Interviewer: What chemical problem does this site on the DUF1499 domain-containing protein pose?

Designer: It is mostly loops, mixing nonpolar side chains with exposed backbone, next to a helix bearing arginines. A binder has to cover greasy surface while accommodating polar groups. Every structure and outcome here is a computed prediction, with no laboratory measurement behind it.

Interviewer: The target sequence is: MAQNIPNNPLPPCPVTPNCVRTSRNFDVGMDKLFGALSQIFEKEAHSYEVLDPKRIEIHAIYRIPVFGFKDDVDVILEEADGQTTIFIRSASRLGAYDLGVNKRRVNRIFRKLGSRI

The starting 94-residue minibinder is: SKLEKLIKKLLESLIPEEFSKLSEKQKEAVIKQAAENGMLLFAIGSPSQEDSVVKKTEKVAKELGAKNVKVSFNYDKIEDIIWVLIDLKKAFNN

Folding the sequences together gives this model.
């Protein structure tokens, strides 16, 4: 799998197509990006928690309604030179094919982050 | 295995374009995971597809001698898709 994401600290995706692992840089500080991300998760995620406040490591759960299966969204934020990189991994715990839901979710998160900062 | 053959035929029938785009390694991984879980979970974009999913699932199950194959649908408002769950845990009960 040709991923152009050197230094992404999140675990690689398995072979199944229900996982996306990527990154994007935003020209804002970490606190502003975290605030925007938190607003997105408050509206969309079943739950989320900050795992490591020093590095801003976040785990969100998206839940399939009624069926109850979960997708994990893992985020690490790293700030350098006034800019912040978001490393993100969105993966289904179950199910082998997601019709691009994990990819679409990550793209939606990036789009909403851009509009909120 | 019989379950893996059923899953492969279901994927080929229900999401042929999406499944055909996967590499052979990806196809094998998808089939193995579904067999281990005893279910096939995927998404469709419109409720108009639900009847076709049921009919195709019933046809494939009959062709392979599977019984007690259950299809469920649930709308996901956040993702704006319909999740399809095909429960295969008792497809080949003896």
């Amino acid at each position: 799998m040709a991923q152009n994401i050197p230094n992404n600290p999140l675990p690689p995706c398995p072979v199944t197509p229900n996982c996306v692992r990527t990154s994007r840089n935003f020209d804002v500080g970490m606190d502003k990006l975290f605030g925007a991300l938190s607003q997105i998760f408050e509206k969309e995620a079943h739950s989320y928690e900050v795992l490591d406040p020093k590095r801003i490591e976040i785990h969100a759960i998206y839940r399939i309604p009624v069926f109850g299966f979960k997708d994990d969204v893992d985020v690490i934020l790293e700030e350098a030179d006034g800019q912040t990189t978001i490393f993100i991994r969105s993966a289904s715990r179950l199910g082998a094919y997601d019709l691009g839901v994990n990819k679409r979710r990550v793209n939606r998160i990036f789009r909403k982050l851009g509009s909120r900062i | 295995s019989k379950l893996e053959k059923l899953i492969k035929k279901l994927l080929e029938s229900l999401i042929p374009e999406e499944f055909s785009k996967l590499s052979e390694k990806q196809k094998e991984a998808v089939i193995k995971q579904a067999a281990e879980n005893g279910m096939l979970l995927f998404a469709i974009g419109s409720p108009s597809q639900e009847d076709s999913v049921v009919k195709k699932t019933e046809k494939v199950a009959k062709e392979l001698g599977a019984k007690n194959v259950k299809v469920s649908f649930n709308y996901d408002k956040i993702e704006d898709i319909i999740w399809v769950l095909i429960d295969l845990k008792k497809a080949f009960n003896n």

Each mutant is made from and compared with the best design so far, the reference. Is binding preserved with K25M?

Designer: Yes, essentially preserved in the prediction. Lys25, in the binder's third helix, only grazes target Val15. Methionine rests against it, but the added contact brings no evident benefit.

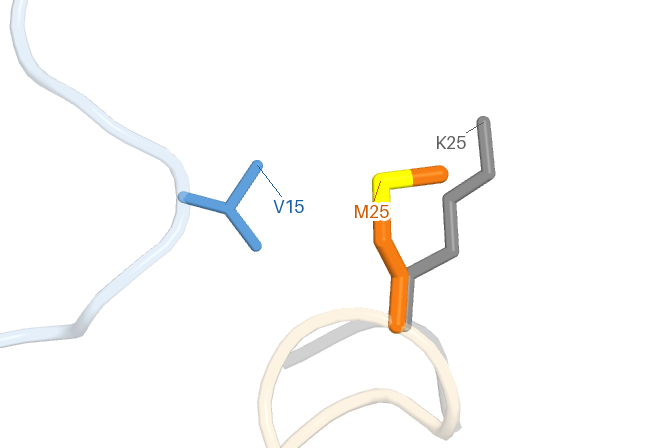
K25M near target Val15, with the old side chain gray, the new one orange and target residues blue. The close-ups each come from a single predicted structure, whose polar contacts are dashed; only those that persist from model to model count as bonds in the text.

Interviewer: What does W83K do to the interaction?

Designer: It is predicted to loosen it greatly. Trp83, on the binder's third strand, lies against target Ile64, Phe67, Asp98 and Val101. The lysine mutant cannot be placed reliably, probably because a slender, charged chain cannot replace a broad ring on this largely nonpolar patch.

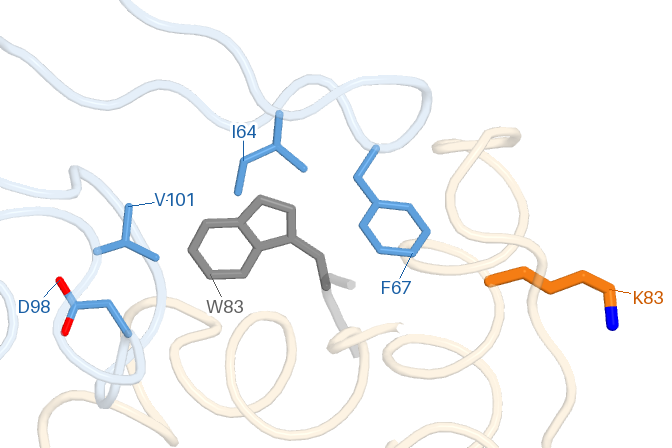
W83K laid onto the reference pose, with target Ile64, Phe67, Asp98 and Val101.

Interviewer: Can I44D out-bind the reference?

Designer: No, a tie is predicted. On the binder's first strand, isoleucine and aspartate alike only brush target Leu99. Binder Lys25 gains contact with target Val15, while binder Phe42 loses target Tyr97.

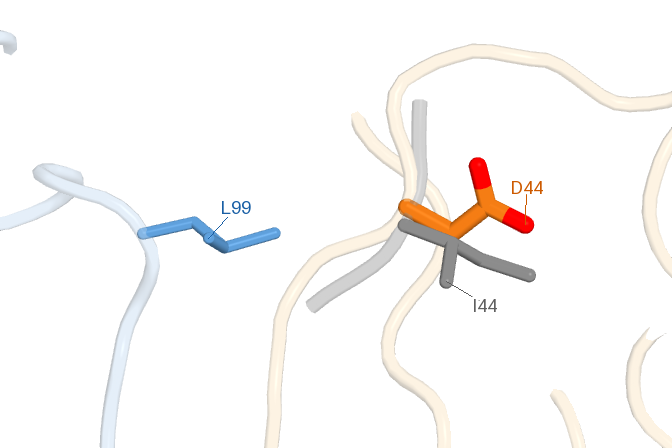
I44D beside target Leu99.

Interviewer: Does L41M preserve binding?

Designer: No, predicted binding is reduced. Leu41, on the binder's first strand, fits against target Phe69 and Gly95. Methionine leaves the pose uncertain, so a preference for leucine's compact, branched shape is only an inference.

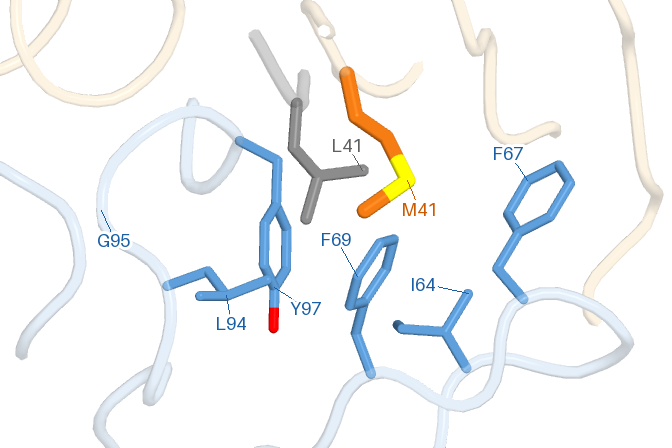
L41M among target Phe67, Phe69, Leu94 and Gly95.

Interviewer: Say what I44R does to the interaction.

Designer: Nothing notable; the modelled interaction holds. Arginine also scarcely reaches target Leu99, and binder Phe42 again loses target Tyr97. Tolerance of either charge suggests that this side chain faces mostly solvent.

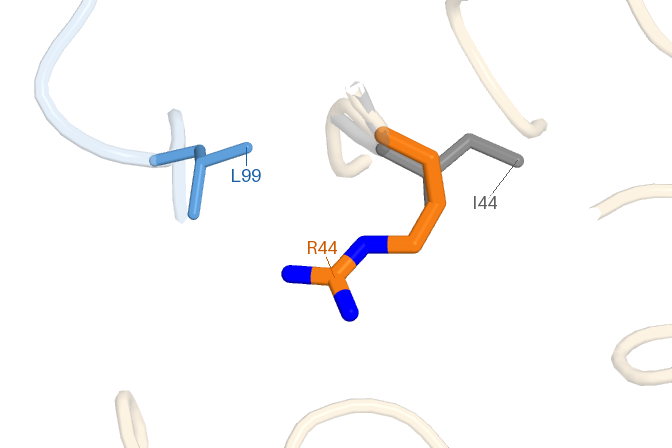
I44R beside target Leu99.

Interviewer: Can A29L bind more tightly than the reference?

Designer: No, it is expected to tie. Leucine meets target Val15 from the binder's third helix, as alanine does. Binder Gln26 gains a hydrogen bond to that valine's backbone, while binder Met39 loses target Leu94.

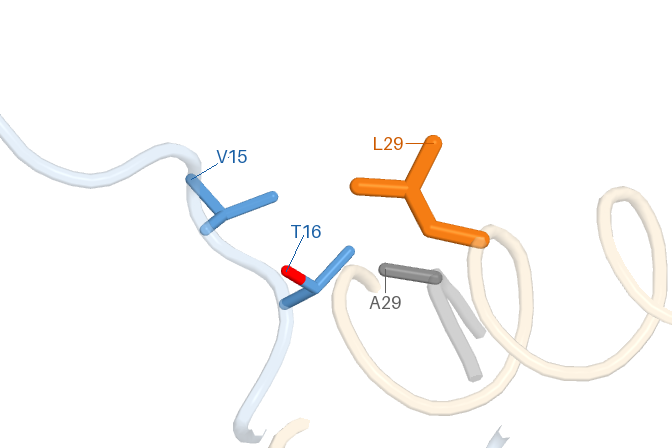
A29L with target Val15 and Thr16.

Interviewer: Is binding preserved with Q26V and W83R together?

Designer: No, the prediction is weaker binding, without a dependable pose. In the reference, binder Gln26 only skims target Val15, whereas binder Trp83 is extensively engaged. The lysine result makes losing the ring the likelier cause, though neither substitution is isolated.

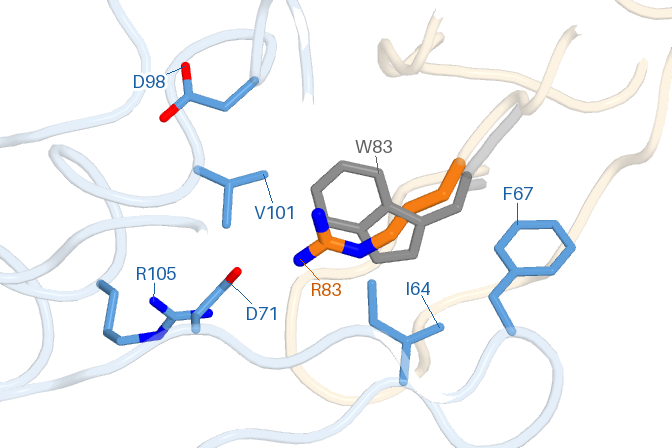
W83R with target Ile64, Phe67, Asp98 and Val101.

Interviewer: How does Q33N affect the interaction?

Designer: It is predicted to hold. Gln33, in the binder's third helix, lightly touches target Thr16, Asn18, Gly95 and Ala96. The shorter amide stays near only the last two, and binder Phe42 loses target Tyr97, at no apparent cost.

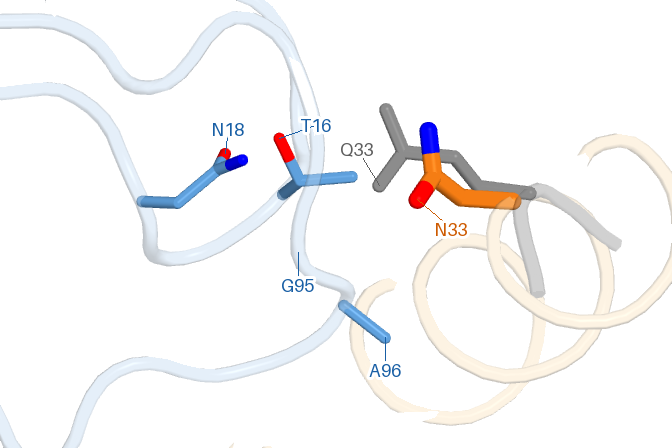
Q33N with target Thr16, Asn18, Gly95 and Ala96.

Interviewer: Can I81V out-bind the reference?

Designer: Yes, by prediction it can, and it becomes the reference. Ile81, on the binder's third strand, hardly engages target Val101 and Arg104. Valine settles against Val101, although binder Met39 loses target Leu94. It keeps the branching that suits a strand, and being one carbon smaller may let it seat better.

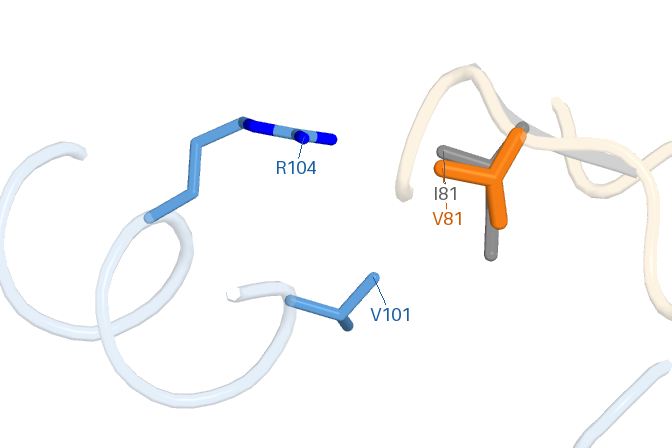
I81V with target Val101 and Arg104.

Interviewer: With Val81 carried forward, does L85Y preserve binding?

Designer: Yes, computed binding is essentially unchanged. Both leucine and tyrosine lie against target Phe67 and Phe69 from the binder's third strand, so there seems to be room for a ring but no reward.

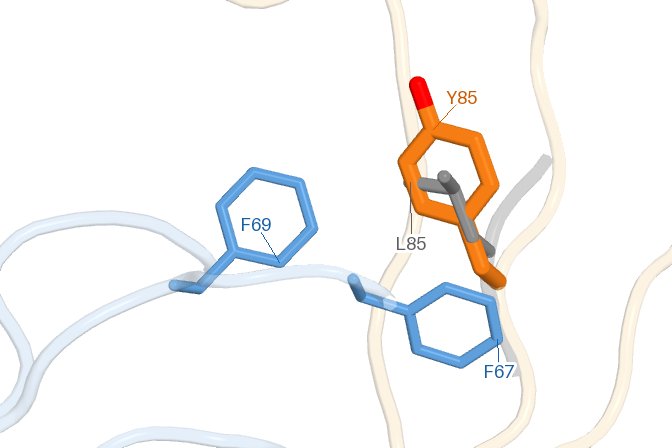
L85Y with target Phe67 and Phe69.

Interviewer: What does L41Y do to the interaction?

Designer: It loosens the modelled interaction. Binder Leu41 contacts target Phe69 in this reference, and tyrosine reaches target Phe67 as well, so the contacts don't explain the decline. Together with methionine's result, it suggests that shape matters here.

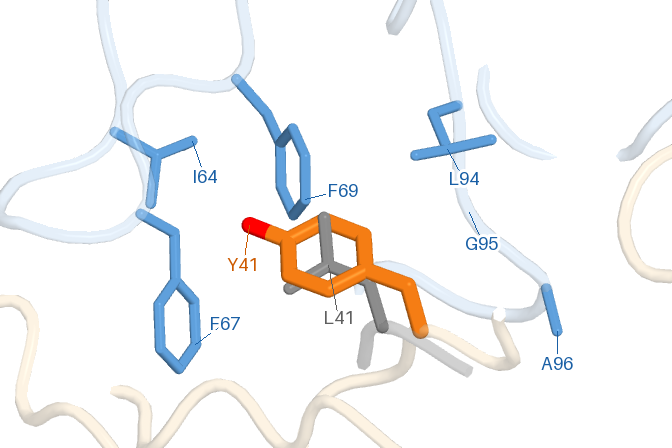
L41Y among target Phe67, Phe69, Leu94 and Ala96.

Interviewer: Can Q26M with E79I out-bind the reference?

Designer: No, it is predicted to fall short. Glu79, in a binder loop, touches target Val101 and forms salt bridges with target Arg105 and Arg108. Isoleucine keeps only the valine contact, though binder Ile78 gains a backbone hydrogen bond to Arg108. Binder Met26 also engages target Val15 less than glutamine does in this reference, so either substitution could contribute.

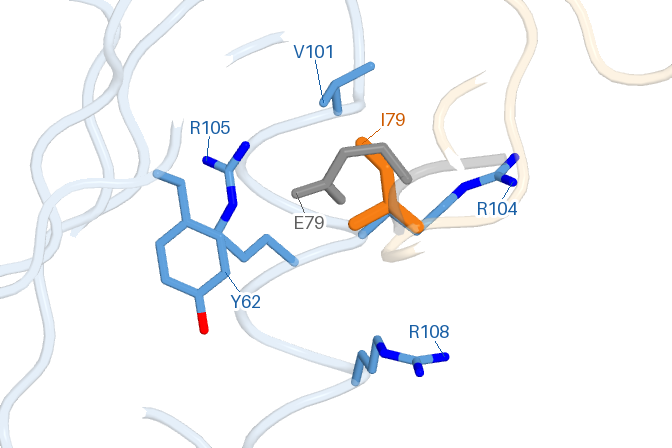
E79I with target Val101, Arg105 and Arg108.

Interviewer: Is binding preserved with V30L and W83V?

Designer: No, it is reduced in the prediction. Binder position 30, in the third helix, trades target Pro17 for Ala96. Binder Val83 keeps target Ile64 and Phe67 but loses Asp98 and Val101, while binder Glu79 gains packing against target Arg105. Valine's short reach plausibly hurts, but the substitutions aren't separated.

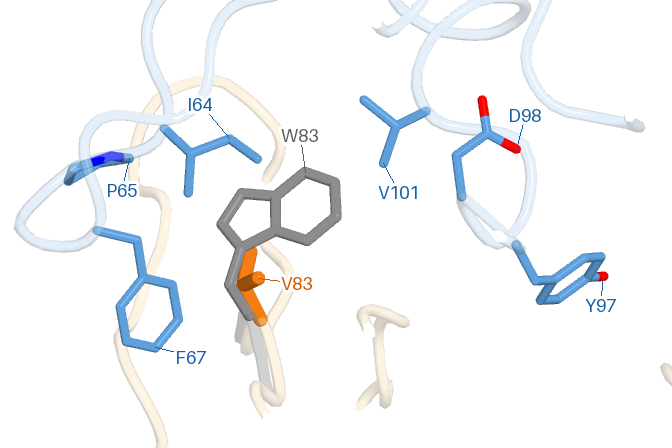
W83V with target Ile64, Phe67, Asp98 and Val101.

Interviewer: Say what L22P and E79I do together.

Designer: They are expected to loosen the interaction. Leu22, in a binder loop, spans target Pro17 and Tyr97; proline retains only Tyr97. Binder Ile79 touches target Val101 and Arg105, and its backbone bonds to target Arg104, but the salt bridges go. Both mutants containing E79I fare worse, which implicates the lost charge without proving it.

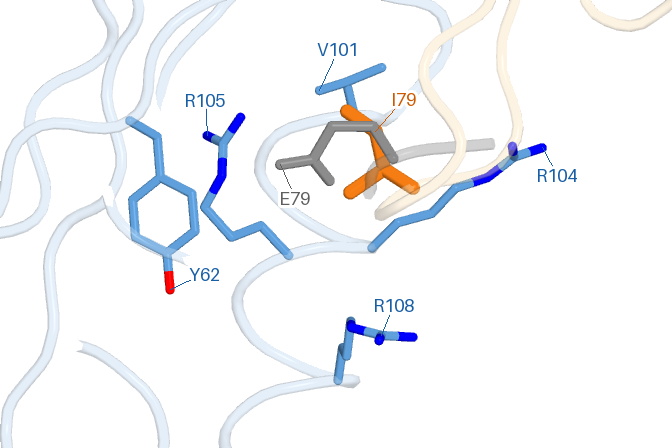
E79I with target Val101, Arg104, Arg105 and Arg108.

Interviewer: Can L22F with M39L out-bind the reference?

Designer: Yes, by a large predicted margin, and both join the reference. Binder Phe22 keeps target Pro17 and Tyr97, offering their rings a flat face. Leu39, on the binder's first strand, contacts target Phe69 and Leu94, where methionine reaches only Phe69. Binder Val30 and Val81 gain target Thr16 and Leu99 respectively, while binder Ile78 loses target Glu44 and Tyr62. Better nonpolar fit is plausible, with the credit belonging to the pair.

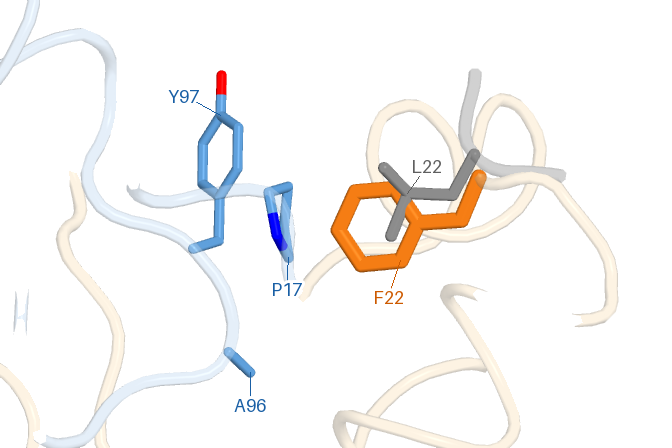
L22F with target Pro17, Ala96 and Tyr97.

Interviewer: Does I15S preserve binding?

Designer: No, predicted binding drops sharply. Ile15, in a binder loop, covers target Tyr97, whereas small, polar serine makes no lasting contact. Binder Leu11 picks up that tyrosine, but other contacts go, including binder Gln33's hydrogen bond to the backbone of target Arg93. Isoleucine may therefore steady the wider interface.

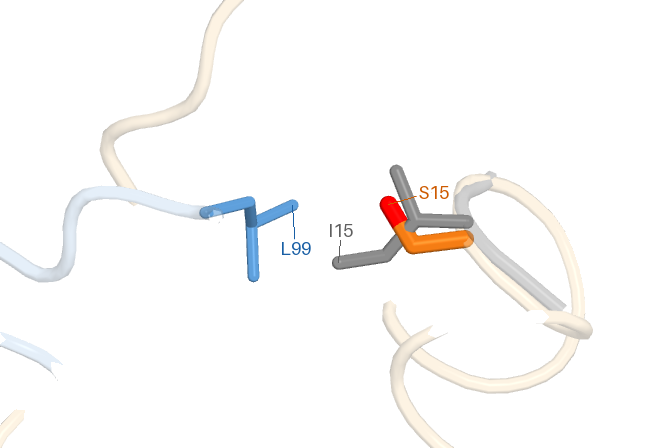
I15S near target Leu99, with the old binder laid onto the new pose.

Interviewer: What does F22Y do to the interaction?

Designer: It tightens the predicted interaction and is carried forward. The binder's ring stays on target Pro17, gives up target Tyr97 and gains a hydrogen bond to the backbone of target Ala96. The added hydroxyl presumably satisfies a polar group exposed by that loop. Contact with target Thr16 passes from binder Val30 to Ala29.

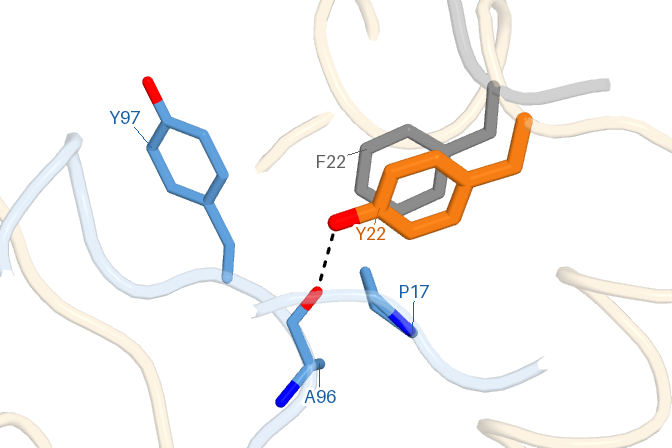
F22Y with target Pro17, Ala96 and Tyr97.

Interviewer: Can E18K out-bind this reference?

Designer: No, it ties in the prediction. From the binder's second helix, either side chain leans on target Tyr97, suggesting that the carbon chain matters more than the charge. Binder Ala29 loses target Thr16.

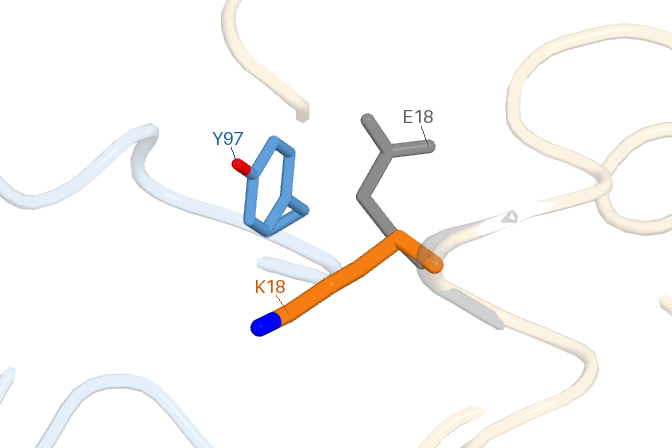
E18K beside target Tyr97.

Interviewer: Is binding preserved with K25E?

Designer: Yes, it is expected to stay about the same. Binder Glu25 meets target Val15 more fully than lysine does, and binder Ala29 again loses target Thr16. As with methionine, closer contact here seems to matter little.

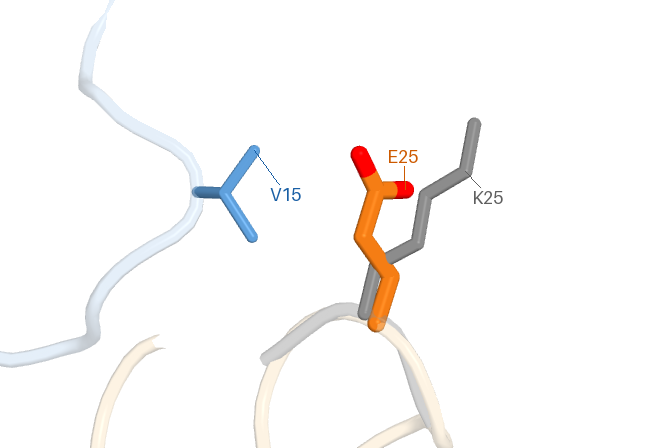
K25E beside target Val15.

Interviewer: Which design is best overall?

Designer: The one carrying L22Y, M39L and I81V, which has a confidently modelled interface and is predicted to bind far better than the start. Its sequence is: SKLEKLIKKLLESLIPEEFSKYSEKQKEAVIKQAAENGLLLFAIGSPSQEDSVVKKTEKVAKELGAKNVKVSFNYDKIEDVIWVLIDLKKAFNN

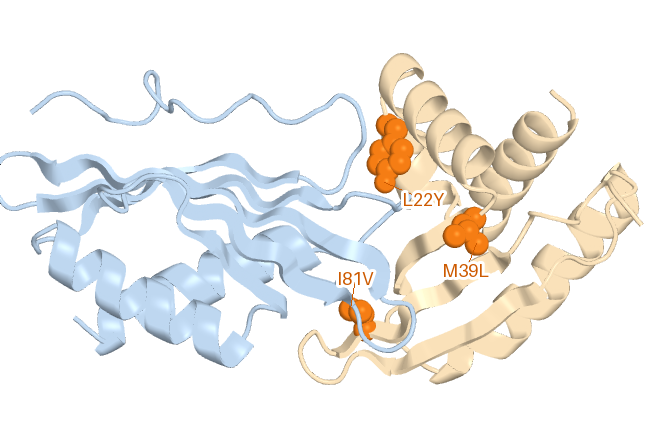
The final complex, with the target pale blue, the binder pale orange and side chains that differ from the start as orange spheres.

Interviewer: What does this target want from a binder?

Designer: The predictions favor well-fitted nonpolar cover supported by hydrogen bonds to the target's loop backbone. Binder Trp83 supplies a broad ring across target Ile64, Phe67 and Val101, with compact Val81 beside it. Binder Leu39 and Leu41 cover target Phe69 and Leu94, while their strand pairs with the backbone of target Ala96 and Tyr97. Binder Ile15 shields target Tyr97, and binder Tyr22 combines ring packing with a hydrogen bond. An acid at binder position 79 probably helps opposite target Arg108.

On the binder, the predictions argue against lysine at 83, serine at 15 and methionine or tyrosine at 41, and less certainly against arginine or valine at 83 and isoleucine at 79. Positions 18, 25 and 44 accept either charge, and the substitutions at 29, 33 and 85 make little difference.